# Side-chain swaps in a nanobody against a Rhizobium/Agrobacterium LprI domain protein

The target is a lysozyme inhibitor LprI N-terminal domain-containing protein: MTSKLAAILLSGTLATTLLAPNLATPAAAASFDCERTDLAPDEKVICDTRVLNDADVKMVTTFDILTSLLAMGNRDKLREEQSAWLKKRQACGGDAACLTGAYEERMKQLNEAYEGLSRPL

The starting binder is a 117-residue nanobody: DVQLVESGGGVVQPGGSLRLSCVASGYTSIAFEVGWYRQAPGKEREKVAHINIFGRTDYADSAKGRFTISRDESKNTVYLQMNSLRPEDTAAYYCRALYGRDLTEYWGQGTLVTVSS

This is the structural model for those sequences.
Amino acid sequence: MTSKLAAILLSGTLATTLLAPNLATPAAAASFDCERTDLAPDEKVICDTRVLNDADVKMVTTFDILTSLLAMGNRDKLREEQSAWLKKRQACGGDAACLTGAYEERMKQLNEAYEGLSRPL
Amino acid sequence: DVQLVESGGGVVQPGGSLRLSCVASGYTSIAFEVGWYRQAPGKEREKVAHINIFGRTDYADSAKGRFTISRDESKNTVYLQMNSLRPEDTAAYYCRALYGRDLTEYWGQGTLVTVSS
């Protein structure tokens, strides 16, 4: 009965894995799957940082709603802007302050696109 | 499915204050917009205030300067702080939220506010 390994794991990981984690949550980032084993540096930080995880969910929710509201040409433009923004986010690497600024910038861009729709027409 | 539950209504004297809460449950998405509406007996329901996913607020003229809408995203809760209450603020107050890609509308059951001596 000797498994020192298990005891170590129990104090940290069992609680974590089982209940922890993040677990019930989801891989909660909405723009990508936090359960992947090949996460990029930015993705790891977003998955591990509640505020950034929440920012990603908010951004994707907003983007999805706007793509439902826009006509085809404006929708295509919004998708191109999303792809360009994603490259900026990836360039932050694991820098949490850079990532925070990237999400703030994207939400401003999405707000501007929404304000362009502010008319019912 | 989303459920909205209002609380914080009650009876208050003119000039008093109340804070209404609207707690959302049953879904983890963020509402695109949450607003407060009210309906006095014999009157049509009217907008009081709303806040959207960008944080932009908007107020009916009757609420400006006296009421403040705010959001605590960590609690899925939207508040209406009502100050300088008047008898004409007496109404049932309803929370309304828009969720999902179709902007599906959800309403709470309402909370009663009575402003009287």

The site is helical, with target K58, T62 and I65 on one stretch and M107, L110, N111, Y114 and E115 on another. Nanobody numbering is sequential, and all swaps are in the binder. Nothing here is measured: structures and outcomes alike are computed predictions.

## Trial 1: I30L, N52S, F54Y, L103T

Binder I30 (CDR1) rests on target K58 and L103 (CDR3) on target I65. In CDR2, N52 grazes target Y114, while F54 lies against target T62, M107, L110, N111 and Y114. The swaps together are predicted to weaken binding greatly. No reliable pose emerges; the added hydroxyls may suit nonpolar contacts poorly.

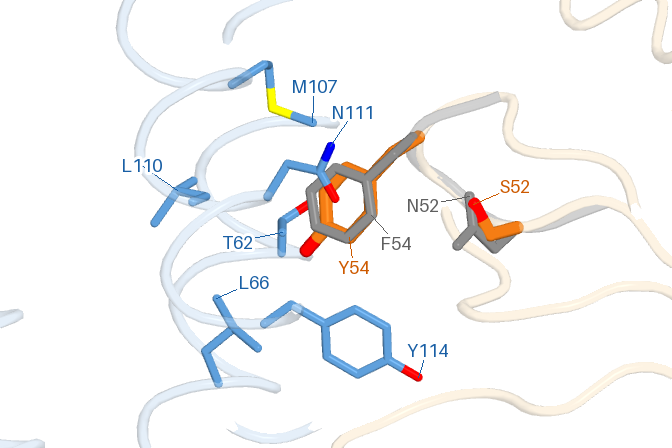
F54Y and N52S on the earlier pose near target T62, M107 and Y114, with old side chains gray, new ones orange and target residues blue. Each close-up shows one of several predicted models, with close polar atoms joined by dashes; the discussion ignores those that don't recur across predictions.

## Trial 2: I30F

Binder I30, which leans on target K58, now changes alone. The result is predicted to be a tighter binder, and it becomes the current lead. F30 reaches target D54 and V57 as well as K58, suggesting that a broad ring covers this helix better than a short branched chain.

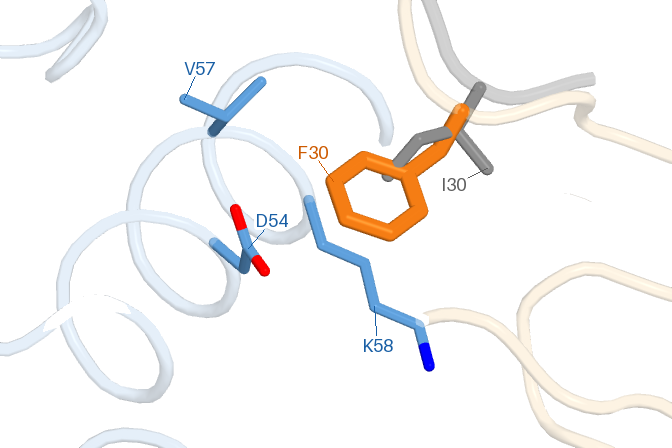
I30F beside target D54, V57 and K58.

## Trial 3: I53H, G100A

Binder I53 (CDR2) meets target K58 through packing and a backbone hydrogen bond; G100 (CDR3) brushes target I65. These swaps make for a far worse predicted binder. With no dependable pose, lost nonpolar packing cannot be distinguished from lost glycine flexibility.

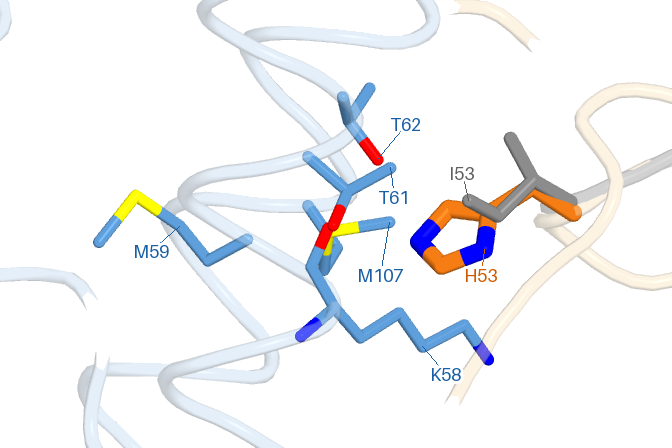
I53H on the earlier pose near target K58, T61 and T62.

## Trial 4: F30N, N52V, R56D, G100R

Binder F30 covers target D54, V57 and K58, and R56 (CDR2) forms a salt bridge with target E115; N52 and G100 make only glancing contact. What follows in the model is severe impairment, without a settled pose. Plausibly, N30 forfeits the ring's packing and D56 repels target E115.

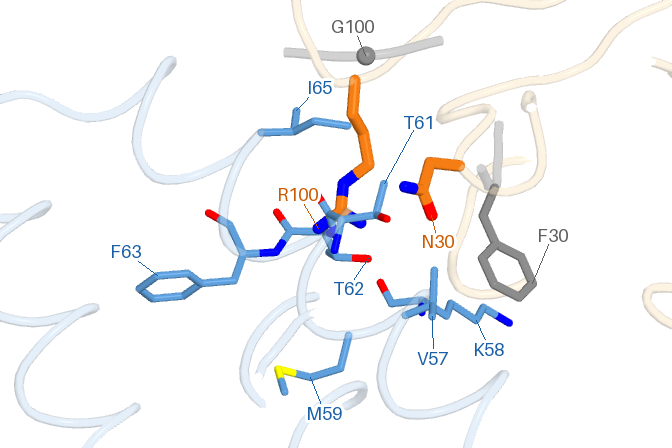
G100R and F30N on the earlier pose near target V57, K58 and I65.

## Trial 5: S29T, I53Y, F54Q, R56H

Binder S29 (CDR1) skims target T61, while I53, F54 and R56 supply CDR2's packing and salt bridge. The variant is expected to bind much less strongly. Its placement is uncertain, perhaps because so much of CDR2 changes at once.

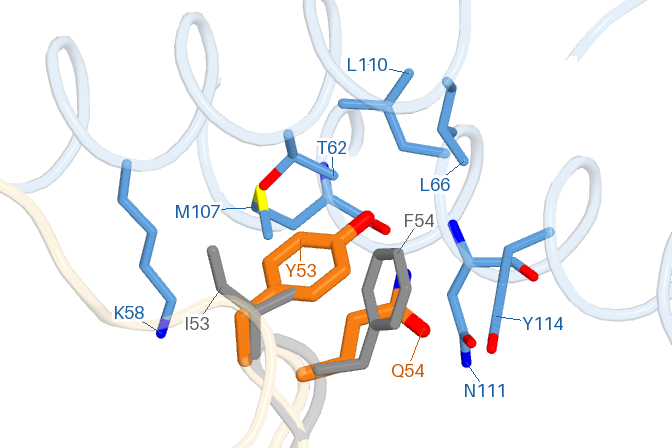
F54Q and I53Y on the earlier pose near target K58, M107 and L110.

## Trial 6: F30W, R56M

Binder F30 lies on target D54, V57 and K58, and R56 pairs with target E115. Binding is predicted to weaken sharply. W30 trades target D54 for T61, and neutral M56 only brushes target N111 and E115. Either the larger ring or the missing charge could be responsible.

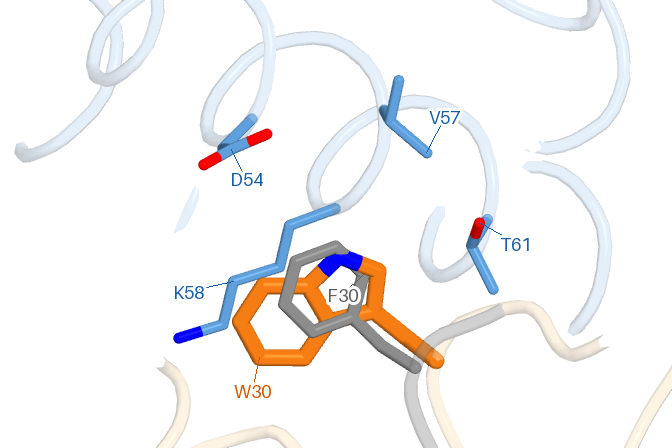
F30W beside target D54, V57, K58 and T61.

## Trial 7: S29I, F30L, F32I, N52G

Besides the lightly engaged S29 and N52, these swaps replace both CDR1 phenylalanines: F30, on target D54, V57 and K58, and F32, on target I65 and Y114. The variant is modelled as far looser than the current lead. No trustworthy pose results; aliphatic chains may cover these surfaces less well than rings.

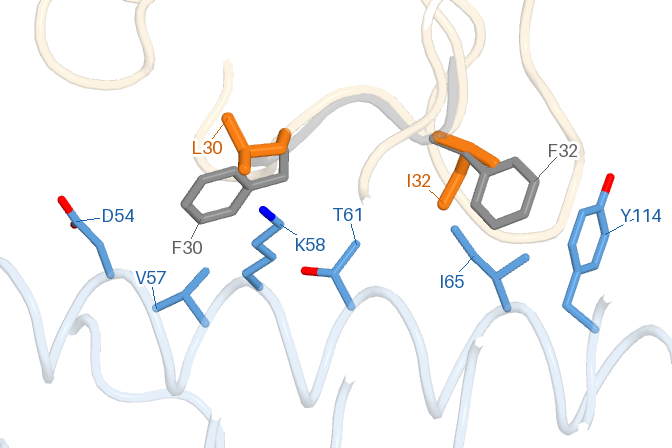
F30L and F32I on the earlier pose near target V57, I65 and Y114.

## Trial 8: R56K, R101V

Binder R56 pairs with target E115, while R101 (CDR3) touches target D64 and hydrogen-bonds through the backbone to target S68. The swaps make for a better predicted binder, which becomes the current lead. V101 keeps both interactions, so arginine appears unnecessary there, while K56 only grazes E115. The contacts do not explain the gain.

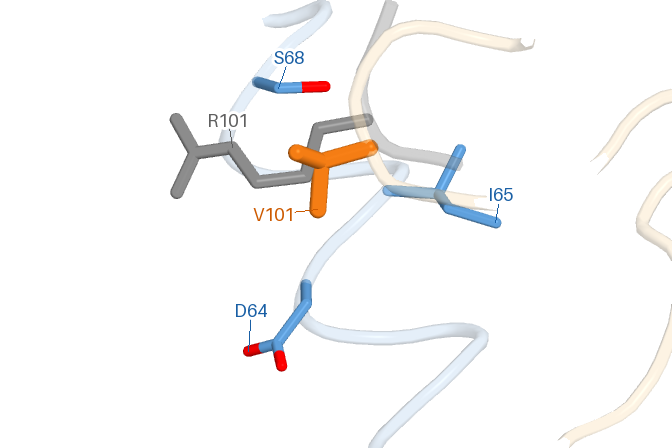
R101V beside target D64, I65 and S68.

## Trial 9: T28I

Binder T28 (CDR1) has no persistent target contact. What follows from swapping it is a large predicted impairment. The pose moves, yet I28 makes no lasting contact either, so the cause may be indirect, perhaps through loop shape.

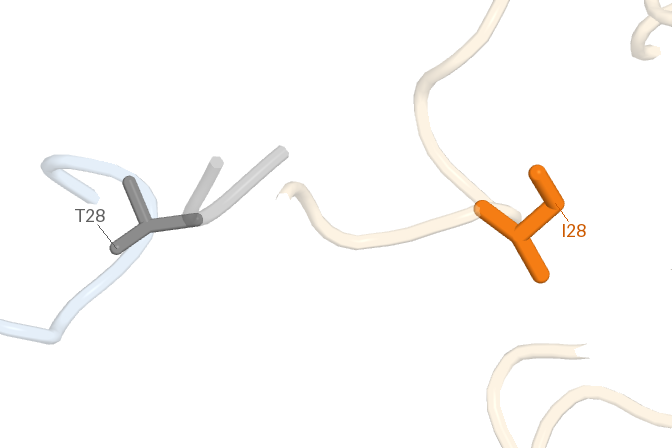
T28I with the old binder laid onto the new pose and no target residue close enough to draw.

## Trial 10: I53E, F54Q

In the current lead, binder I53 rests on target K58 and T62, and F54 on the patch around target M107 and L110. The variant is expected to bind far less strongly. It finds no reliable pose, consistent with polar groups being costly to bury here.

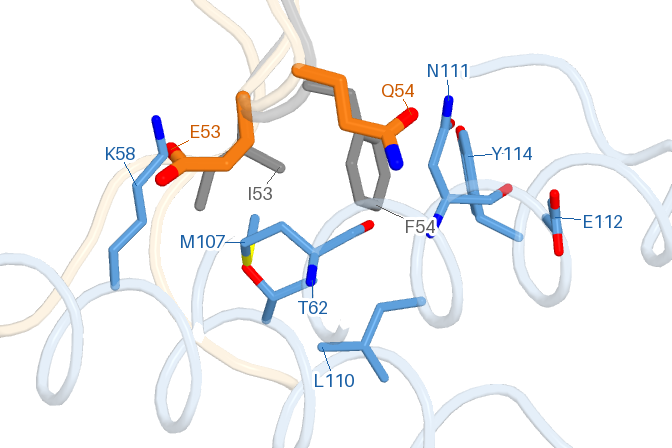
F54Q and I53E on the earlier pose near target K58, T62 and L110.

## Trial 11: F32Y

Binder F32 spans target I65 and Y114. Adding a hydroxyl is predicted to weaken binding greatly. The binder repositions, and Y32 keeps I65 but loses Y114, suggesting little room for a polar ring tip.

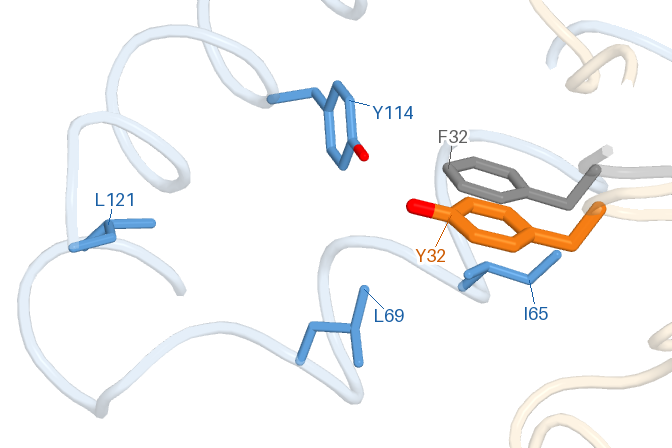
F32Y near target I65, L69, Y114 and L121.

## Trial 12: G26T, F30D, F54L, V101F

Binder G26 (CDR1) has no lasting contact, F30 and F54 hold their usual patches, and V101 meets target D64 and S68. The variant is modelled as looser than the current lead. In a shifted pose, D30 disengages, L54 keeps its patch except target Y114, and F101 lies on target T61, D64 and I65. Binder E33 and N52 gain hydrogen bonds to target Y114 and N111 respectively, but losing F30's ring may outweigh them.

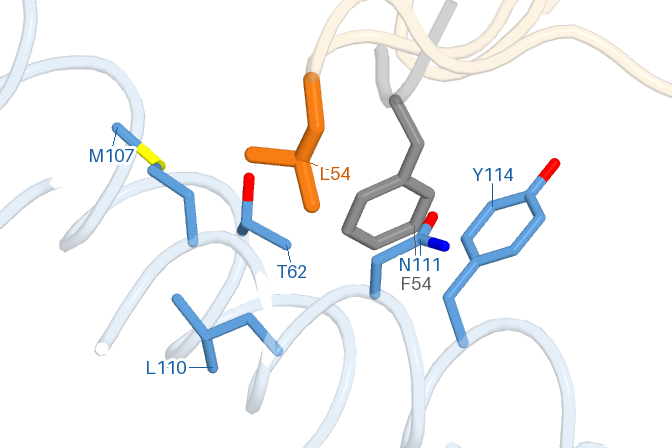
F54L among target T62, M107, L110, N111 and Y114.

## Trial 13: F54Q

Binder F54, which touches target T62, M107, L110, N111 and Y114, changes alone. This makes for a much worse predicted binder. The pose shifts, and Q54 hydrogen-bonds to N111 but leaves T62, L110 and Y114. A polar contact seems a poor trade for nonpolar packing here.

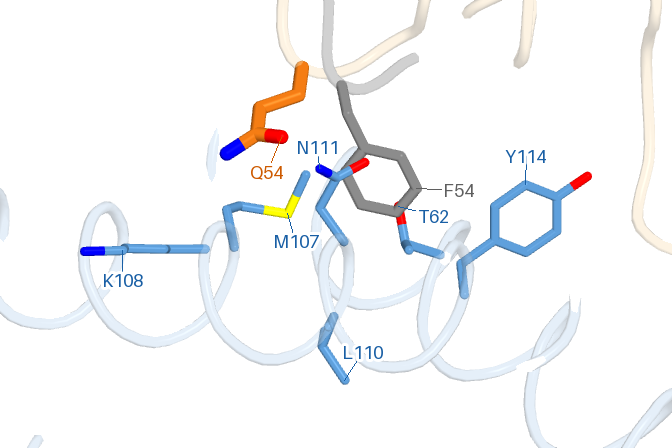
F54Q near target M107, L110 and N111.

## Trial 14: T28I, F54L

Binder T28 lacks stable contacts, while F54 fills the patch around target L110. What follows in the model is impairment, though milder than with T28I alone. The binder resettles, with L54 exchanging target Y114 for K58, and binder E33 and H50 hydrogen-bonding to Y114. Binder F30 leaves target D54 and V101 leaves target D64 and S68, which may contribute to the loss.

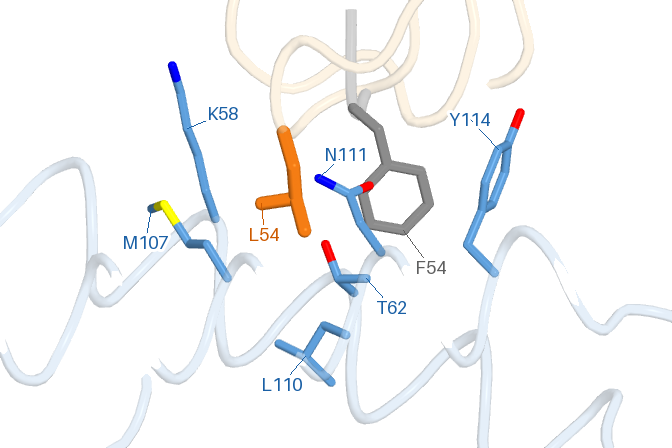
F54L among target K58, T62, M107, L110 and N111.

## Trial 15: T28I, E33L, F54L, G55D

In the current lead, binder T28, E33 (CDR1) and G55 (CDR2) have no lasting contacts, and F54 occupies the patch around target L110. The variant is predicted to bind more strongly and becomes the current lead.

The pose shifts, with the same losses at F30 and V101 as in trial 14. Now, however, L33 meets target L121, both N52 and the L54 backbone hydrogen-bond to target N111, and N52 lies against target Y114. Only E33L and G55D separate these trials, so that pair accounts for the difference. Leucine meeting leucine is an appealing explanation, but D55, although it makes no stable contact, could shape CDR2.

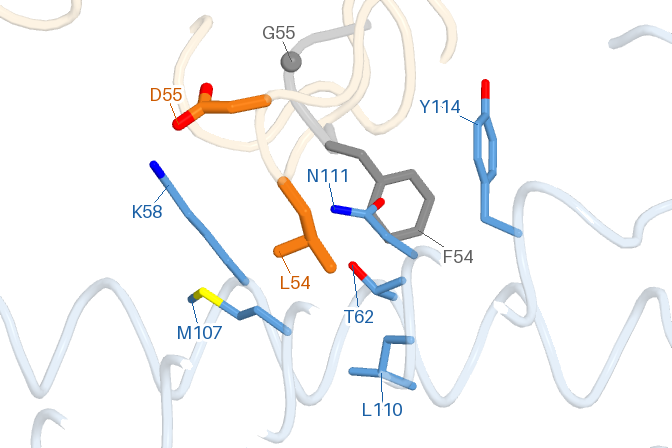
F54L and G55D near target T62, M107, L110 and N111.

## Trial 16: N52V

Binder N52 now hydrogen-bonds to target N111 and rests on Y114. The swap is predicted to weaken binding greatly. V52 keeps Y114 but cannot replace the amide's hydrogen bond, which likely helps fix the pose. As the binder moves, F32 loses target Y114 and I53 loses target K58 and T61.

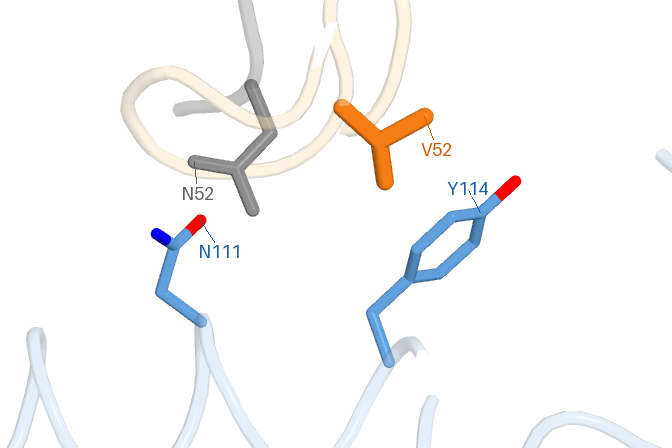
N52V beside target N111 and Y114.

## Trial 17: Y27V, F30I, N52T, K56G

Binder Y27 (CDR1) has no persistent contact, F30 covers target V57 and K58, N52 bonds to target N111, and K56 again forms a salt bridge with target E115. The variant is modelled as far looser than the current lead. In the altered pose, I30 disengages, the hydrogen bond and salt bridge vanish, and L33 leaves target L121. Any of these losses could contribute.

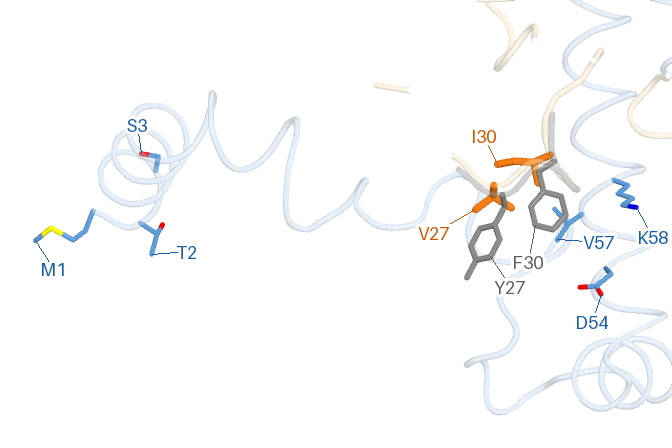
F30I and Y27V with target D54, V57 and K58 and N-terminal M1, T2 and S3.

## Trial 18: F30M, F32D, L98F, G100W

Binder F30 rests on target V57 and K58, and F32 on target T62, I65, Y114 and L121. In CDR3, L98 touches target L121 and G100 skims target I65. The swaps make for a far worse predicted binder with no dependable pose. Burying a charge at 32 is a plausible cause, as is crowding in CDR3.

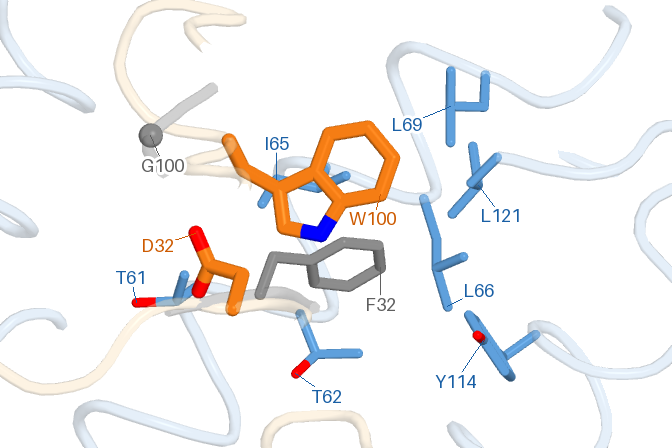
G100W and F32D on the earlier pose near target I65, Y114 and L121.

## The final design

The best design comes from trial 15 and carries T28I, I30F, E33L, F54L, G55D, R56K and R101V. It has a confidently modelled interface and is predicted to bind far better than the start.

Final sequence: DVQLVESGGGVVQPGGSLRLSCVASGYISFAFLVGWYRQAPGKEREKVAHINILDKTDYADSAKGRFTISRDESKNTVYLQMNSLRPEDTAAYYCRALYGVDLTEYWGQGTLVTVSS

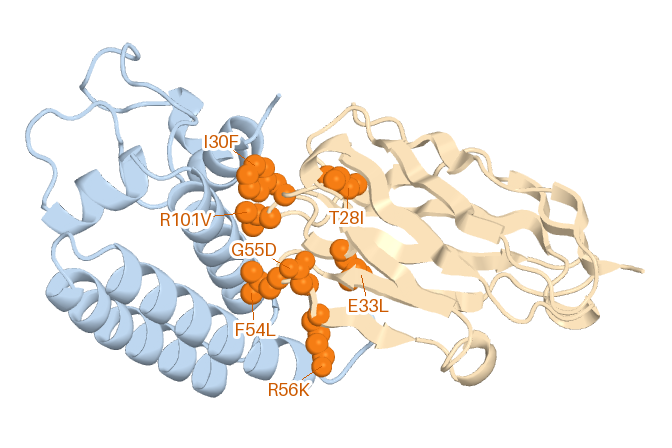
The final complex, with the target pale blue, the binder pale orange and side chains that differ from the start as orange spheres.

## What this target wants

The predictions favor a nonpolar center. Binder position 30 suits phenylalanine, over target V57 and K58, as does position 32, against target T62, I65, Y114 and L121. Position 54 needs a hydrophobic chain against target M107 and L110, with leucine working in the final combination. Binder I53 covers target K58 and T61, L33 and L98 meet target L121, and L103 meets target I65 and L69.

Around this center, the modelled interface favors an amide at binder 52 for target N111 and probably a positive charge at 56 for target E115. Binder E73 pairs with target K58, despite the like charge of binder R71 nearby, and binder R96 bonds to the backbone of target L121.

The predictions disfavor tyrosine at binder 32, glutamine at 54 and, in the final pose, valine at 52. They also caution against judging swaps out of context: T28I is unfavorable alone, yet belongs to the best design.